Refining a minibinder against a halobacterial UspA-family protein

The target is a nucleotide-binding protein of the universal stress protein A family from Halobacteria, and the sequence used may be one domain of it. The binding site combines a strand near its C-terminal end with the face of a neighboring helix. All structures here were modelled, and all effects on binding were predicted from those models rather than measured.

Target sequence: MTFVVPFDGTELAEAALIRAVEFSTVLDEPITAVVVVPNLSDRYARERGWIGDDESFDLRTILSQLQRTVADIAPEANFQHIVVDRRAPAGSIATRLRNFARQADASMVFIGSENAGQIVASVSSVGAKVAAENTYDVVIVRNRGPAKATKLSERSPYQGPDGDSRNR

Starting binder, 66 residues: SELKEKIDEIIKEYIKKKSVSFSIKLYDGDELEFLFKNPKNKKRLRKILKAFFDLDDFDIKKIKIH

Predicted complex (target, then binder):
């Protein structure tokens, strides 16, 4: 079994991955980050910040950058991608993600959402359709605070009584 | 405590209906929504709730069961 985290490099996707790492430690389960890439879509890649305004689509470069971002947050996570047609509608993307999660034997799917208030009502159309599946559990992760999406890999957890404050 | 009572209520709802949905609001404004529909996940649900108390327990402001 694995946690599955749909990932696109946005702050919400990073927040979802951070929460998946926290739960992975407690539940002793691996993480699989999955990126959906509309093939040859400069527009989609620019909207996600995967390439600059004067750059063209390059699948290997995009995947390398996203994999590095995932590894910075979740160094032991598996990284997977799904290539879809550049004009794939949101419903087709959601179907691919649900099928991926089922085939990966997902126990939980962690989805980023900008709005709280209703279960699945505040996620993107793709996220809502992935969350409607009932063969895995779902965590919808929202970041309402300004700094919550920053990486946690550089913090020291040492706050013990001795030895951690003045040494080194 | 109030949080322990909410946890027990979530678990009782899950056992009764084989599903539960709830949200946890943190003092920093973050909110997490949980959709549990797998009938064999009771032990996982307890571990997940414990993880929130162990990792973010002084940040939990409210739990709302849907």
């Amino acid at each position: 079994m694995t946690f599955v985290v749909p990932f696109d490099g946005t702050e919400l996707a990073e927040a979802a991955l951070i929460r998946a790492v926290e739960f992975s430690t407690v539940l002793d389960e691996p993480i699989t980050a999955v990126v959906v890439v509309p093939n040859l879509s400069d527009r989609y890649a620019r909207e996600r910040g995967w390439i600059g305004d004067d750059e063209s689509f390059d699948l290997r470069t995009i995947l390398s950058q996203l994999q590095r971002t995932v590894a910075d947050i979740a160094p032991e996570a598996n990284f997977q991608h799904i290539v879809v047609d550049r004009r794939a509608p949101a419903g087709s993307i959601a179907t691919r993600l649900r099928n991926f999660a089922r085939q990966a034997d997902a126990s939980m799917v962690f989805i980023g959402s900008e709005n709280a208030g209703q279960i699945v009502a505040s996620v993107s159309s793709v996220g809502a359709k992935v969350a409607a599946e009932n063969t895995y559990d779902v965590v919808i992760v929202r970041n309402r605070g300004p700094a919550k999406a920053t990486k946690l890999s550089e913090r020291s957890p040492y706050q013990g009584p001795d030895g951690d404050s003045r040494n080194r | 405590s109030e949080l322990k009572e909410k946890i027990d209520e979530i678990i009782k709802e899950y056992i009764k209906k084989k599903s539960v949905s709830f949200s946890i609001k943190l003092y920093d404004g973050d909110e997490l929504e949980f959709l549990f529909k797998n009938p064999k996940n009771k032990k996982r649900l307890r571990k997940i709730l414990k993880a929130f108390f162990d990792l973010d327990d002084f940040d939990i402001k409210k739990i709302k069961i849907h």

At the start, the binder's second strand paired with the target's strand through backbone hydrogen bonds to V138, I140 and R142. Its second helix lay against the target's F23, V26, L27 and M108, and a loop held the target's D137. Each variant was compared with the parent, meaning the best design up to that point. Swapped residues always belong to the binder.

1. E33→D/F36→Y ranked worse than the parent. The shorter D33 still hydrogen-bonded to the backbone of the target's I140 and formed a salt bridge with its R142, while Y36 rested on the target's D137 as the phenylalanine had. The contacts did not explain the drop.

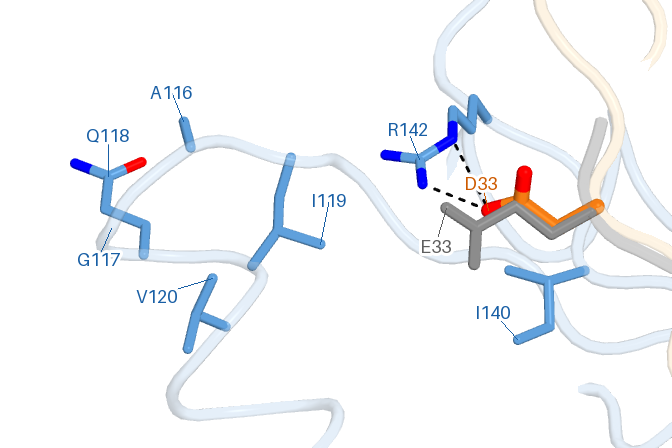
E33→D near the target's I140 and R142, with the old side chain in gray, the new one in orange and target residues in blue. Each close-up shows one of several predicted models, with close polar atoms joined by dashes; only those that persist from model to model count as bonds in the text.

2. L32→P/N38→K left predicted binding about the same. Proline gave up the leucine's packing on the target's R19 and V141, and binder E31 lost its backbone bond to the target's R142. In the loop, K38 kept a backbone bond to the target's D137 and added contact with N134, while binder K40 reached the target's M1. Gains in the loop may have offset a looser strand.

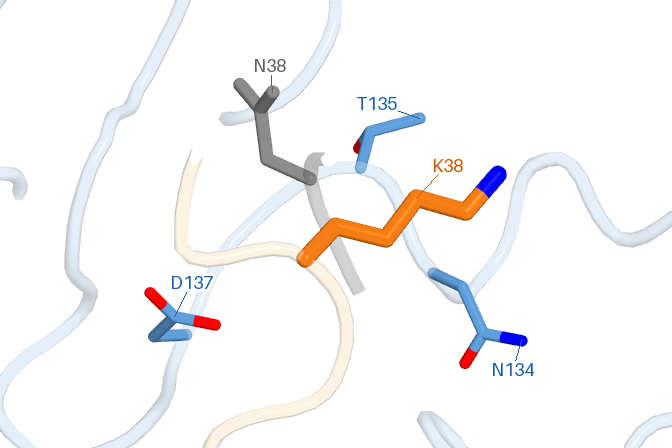
N38→K beside the target's N134, T135 and D137.

3. The calculation showed no real preference for or against K37→Y/L55→M. In the loop, K37 had leaned on the target's N134 and made a backbone bond to D137, whereas tyrosine only grazed them. M55 took over the leucine's contact with the target's E22. The lysine's contacts seemed dispensable in this setting.

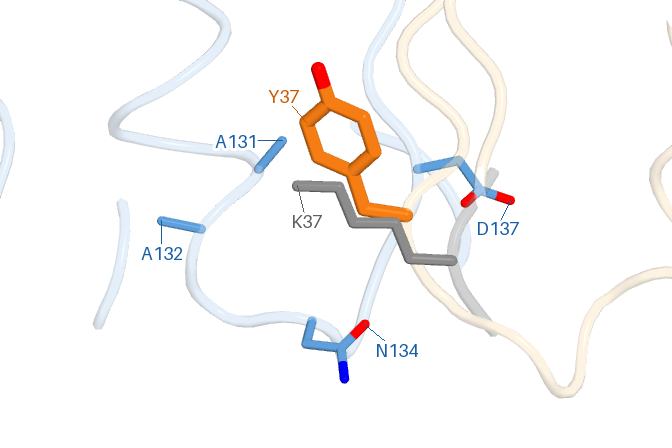
K37→Y near the target's A131, A132, N134 and D137.

4. L32→I/F34→R was strongly disfavored by the calculation, and no reliable complex emerged. Both positions lay on the pairing strand, where L32 had covered the target's R19 and V141, and F34 its F23 and V139. Putting a charge against that nonpolar pair was a plausible cause, though the isoleucine could not be cleared.

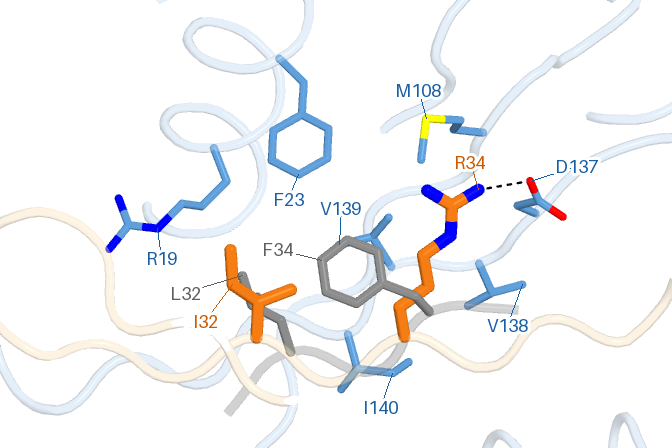
L32→I/F34→R among the target's R19, F23, V139 and I140.

5. F36→Y/K37→E ranked far worse, with no dependable binding mode. Both original residues had touched the target's D137, so a glutamate here may have met repulsion from a like charge. Y36 had also been present in variant 1, leaving either swap a suspect.

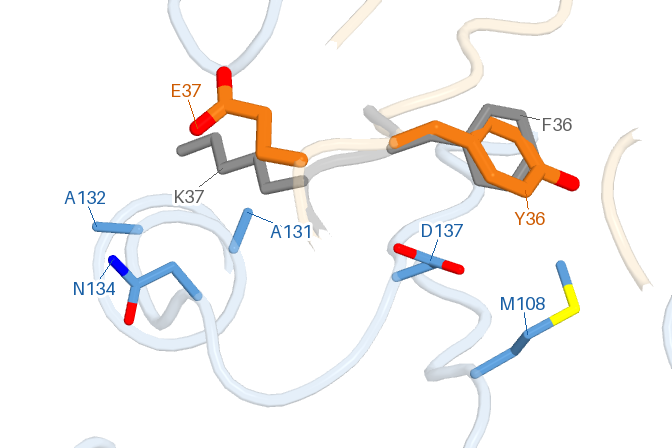
F36→Y/K37→E superimposed on the parent's pose, near the target's M108, N134 and D137.

6. E33→R/F34→N was predicted to diminish binding sharply, and the binder could not be placed with confidence. Arginine put a positive charge where glutamate had paired with the target's R142. Asparagine removed the ring that had covered the target's F23 and V139, making this a second steep loss that involved F34.

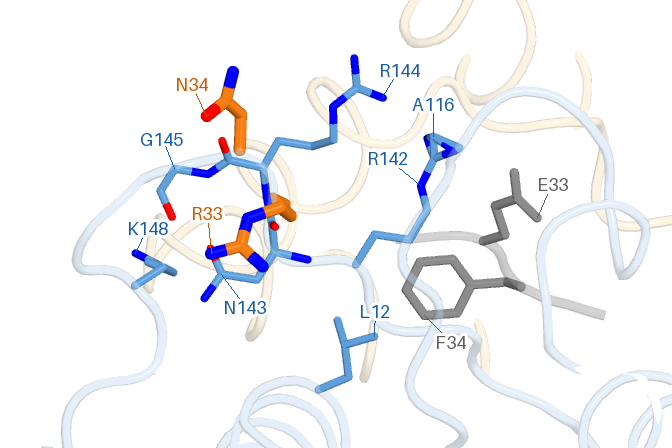
E33→R/F34→N overlaid on the parent's pose, with the target's A116, R142 and R144.

7. E31→I/F52→L ranked level with the parent. On the strand, I31 preserved the backbone pairing with the target's R142 and shifted its side-chain contact from A116 to that arginine. On the helix, L52 still met the target's F23, although binder I48 no longer did. A smaller nonpolar residue appeared acceptable at 52.

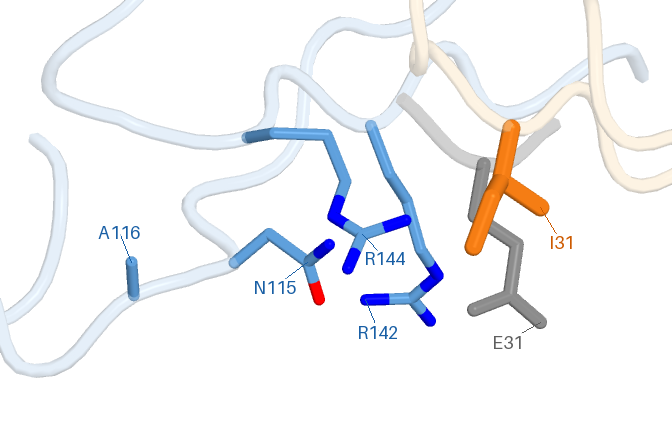
E31→I near the target's A116, R142 and R144.

8. The calculation heavily disfavored G29→L/K47→E and gave no trustworthy pose. Binder G29, at the start of the pairing strand, had only brushed the target's R144, and helix residue K47 had lain on its L27. Glycine can adopt backbone angles that strain other residues, so the leucine may have disturbed the binder's own shape. The charge reversal could also have contributed.

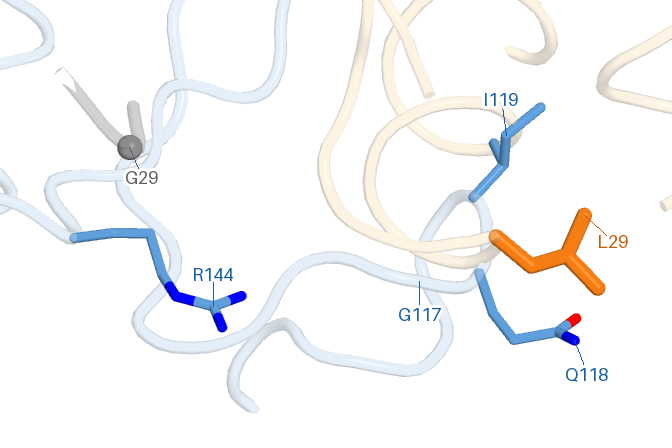
G29→L placed on the parent's pose, with the target's G117, Q118, I119 and R144.

9. L32→M/R44→I made little difference to predicted binding. M32 stayed on the target's R19 and touched V139 instead of V141. In the helix, I44 lost the arginine's salt bridge to the target's E29, its hydrogen bond to S107 and most of its contact with M108. Binder E33 also lost its salt bridge, while binder K37 gained a bond to the backbone of the target's A131. Neither salt bridge seemed essential.

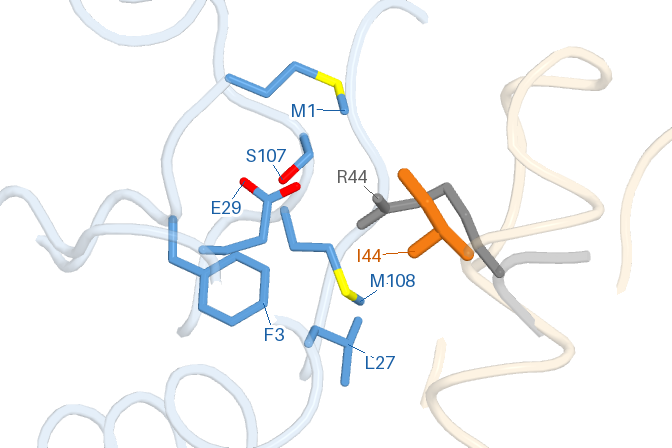
R44→I facing the target's L27, E29, S107 and M108.

10. E31→I/A51→H was predicted to boost binding and became the new parent. I31 retained the backbone bond to the target's R142. On the helix, A51 had touched only the target's V26, whereas histidine kept that contact and also packed against and hydrogen-bonded to E22. Its ring suited a spot where a nonpolar surface met an acid. Since I31 had brought no net gain in variant 7, H51 was the likelier contributor, although it was never tried alone.

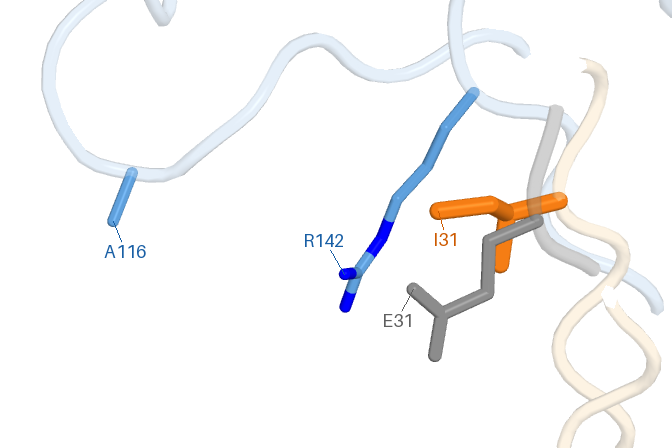
E31→I next to the target's A116 and R142.

11. The calculation favored K25→I/D30→Q, and both swaps were carried forward. In the current parent, D30 had formed a salt bridge with the target's R19. The longer, neutral glutamine hydrogen-bonded to that arginine and also packed on V141, which may have made a closer fit. Position 25, on the first strand, had no lasting target contact with either residue, so any effect there was probably indirect.

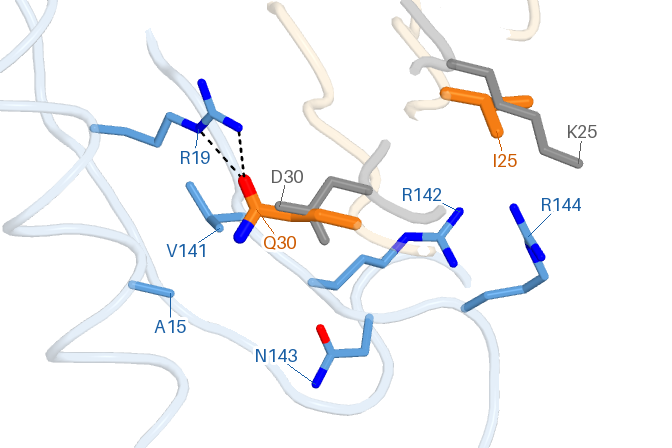
K25→I/D30→Q with the target's A15, R19 and V141.

12. E33→F/R44→K ranked neither better nor worse. F33 kept the backbone bond to the target's I140 and exchanged the R142 salt bridge for packing on A116 and I140. K44 lost the salt bridge to the target's E29 but stayed on L27, touched M108 and bonded to the backbone of S107. The new contacts apparently made up for the lost charge pairs.

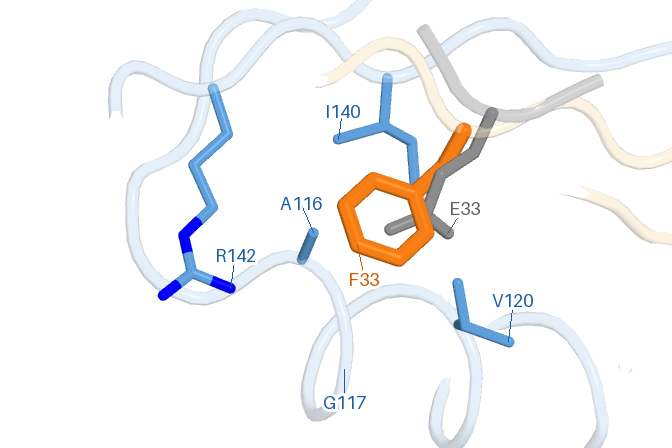
E33→F beside the target's A116, I140 and R142.

13. Predicted binding fell steeply with G29→K/I48→L, which yielded no convincing complex. Helix residue I48 had nestled among the target's F23, L27 and M108, where even a change in branching might matter. However, this was also the second large loss to involve replacing binder G29.

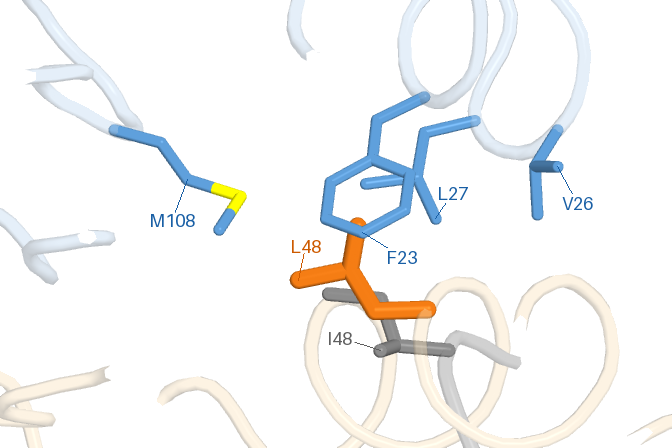
I48→L mapped onto the parent's pose, near the target's F23, V26, L27 and M108.

14. G29→T/R44→L ranked much worse, and its placement was uncertain. Leucine could not reproduce the arginine's salt bridge with the target's E29, but variants 9 and 12 had tolerated that loss. Suspicion therefore fell on removing the glycine. Because G29 had scarcely touched the target, a role in shaping the binder's backbone seemed likely.

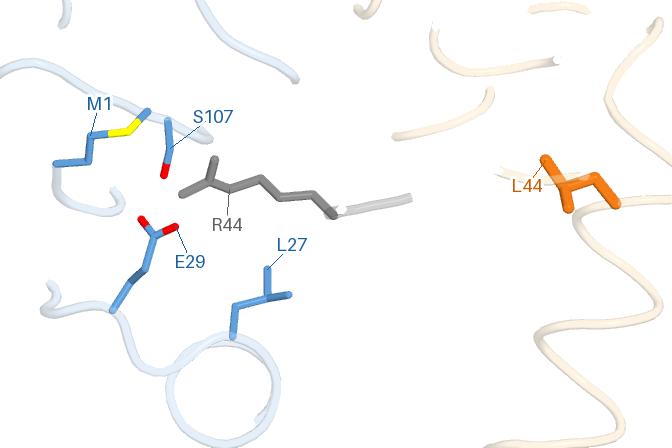
R44→L superimposed on the parent's pose, with the target's M1, L27, E29 and S107.

15. L32→Q/F34→R was strongly disfavored, again without a reliable pose. The swaps made both strand residues polar where they had covered the target's R19, V141, F23 and V139. Position 32 had accepted proline and methionine, whereas every variant lacking F34 had fallen sharply, which suggested that the ring mattered more.

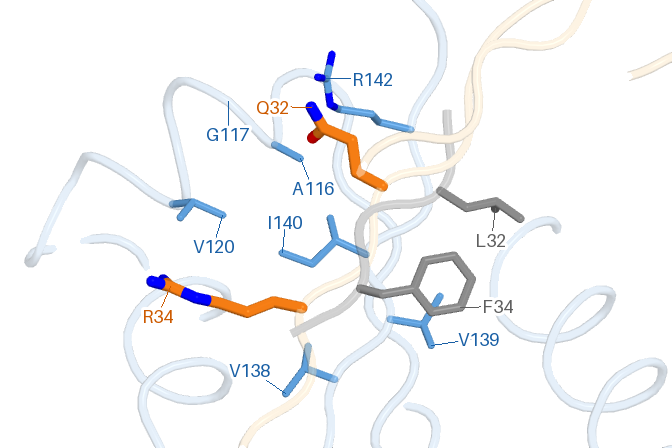
L32→Q/F34→R overlaid on the parent's pose, near the target's V138, V139, I140 and R142.

16. L26→Y/K61→E ranked better and replaced the parent. On the first strand, leucine had hardly reached the target's R19, but tyrosine packed against it, hydrogen-bonded to it and made a backbone bond to R144. On the third strand, K61 had lacked a steady partner, while glutamate formed a salt bridge with the target's R144. Both swaps thus complemented target arginines, and their shares could not be separated. Binder R44 also gained a salt bridge to the target's D137, as binder N38 lost its hydrogen bonds to the target.

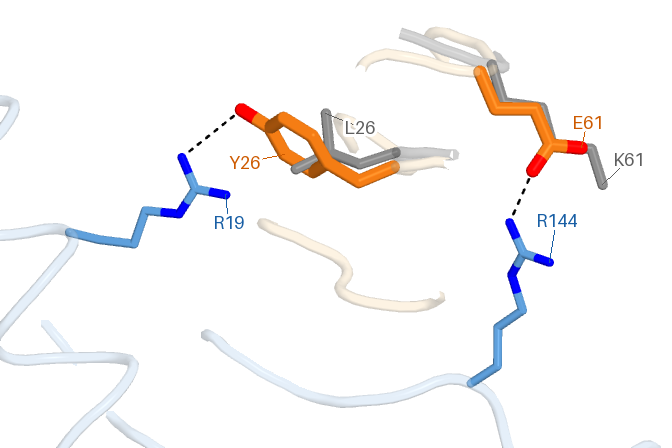
L26→Y/K61→E with the target's R19 and R144.

17. I10→A/D28→S was predicted to diminish binding greatly, with no credible pose. Neither I10 in the first helix nor D28 in a loop had steady target contacts in the parent, so the interface offered no explanation. The smaller side chains may have weakened the binder's core or the turn into its pairing strand.

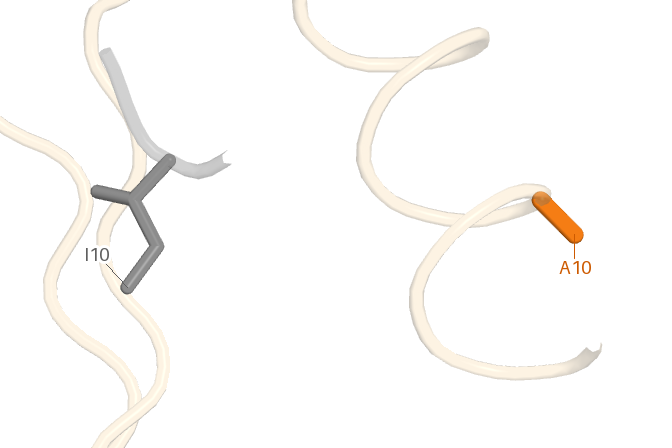
I10→A on the parent's pose, with no target residue close enough to be drawn.

Variant 16 was the best design overall. It carried K25→I/L26→Y/D30→Q/E31→I/A51→H/K61→E, ranked far better than the starting binder and had a confidently predicted interface.

Final binder: SELKEKIDEIIKEYIKKKSVSFSIIYYDGQILEFLFKNPKNKKRLRKILKHFFDLDDFDIEKIKIH

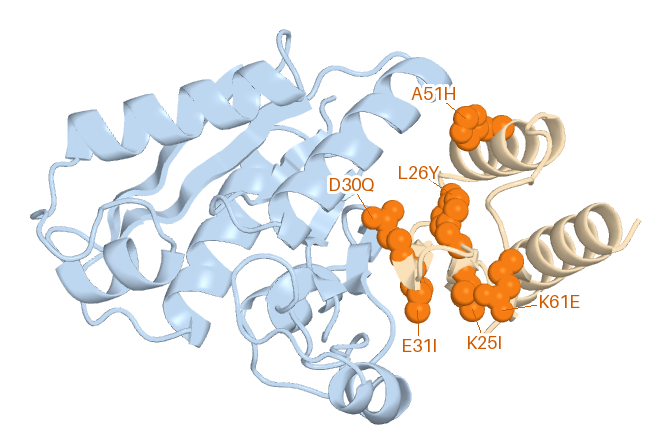
The final complex, with the target in pale blue, the binder in pale orange and the side chains that differ from the start as orange spheres.

Taken together, the predictions favored a binder strand that paired with the target's backbone from V138 to R144, with nonpolar side chains covering the adjacent helix. Binder F34 and F52 lay on the target's F23, and I48 sat among F23, L27 and M108. Of these, the aromatic ring at 34 had the strongest support, while leucine could serve at 52. Binder positions 32, 33 and 44 accepted several side chains, and the salt bridges at 33 and 44 appeared optional.

Around that center, the favored designs matched the target's charged residues: histidine at binder position 51 for E22, tyrosine at 26 and glutamine at 30 for R19, and glutamate at 61 for R144. The predictions argued against polar or charged residues at 34 and against replacing G29. More tentatively, they discouraged tyrosine at 36, an acid at 37 beside the target's D137, and trimming residues that may support the binder's fold. Because all swaps came in pairs, these single-position preferences remained inferences.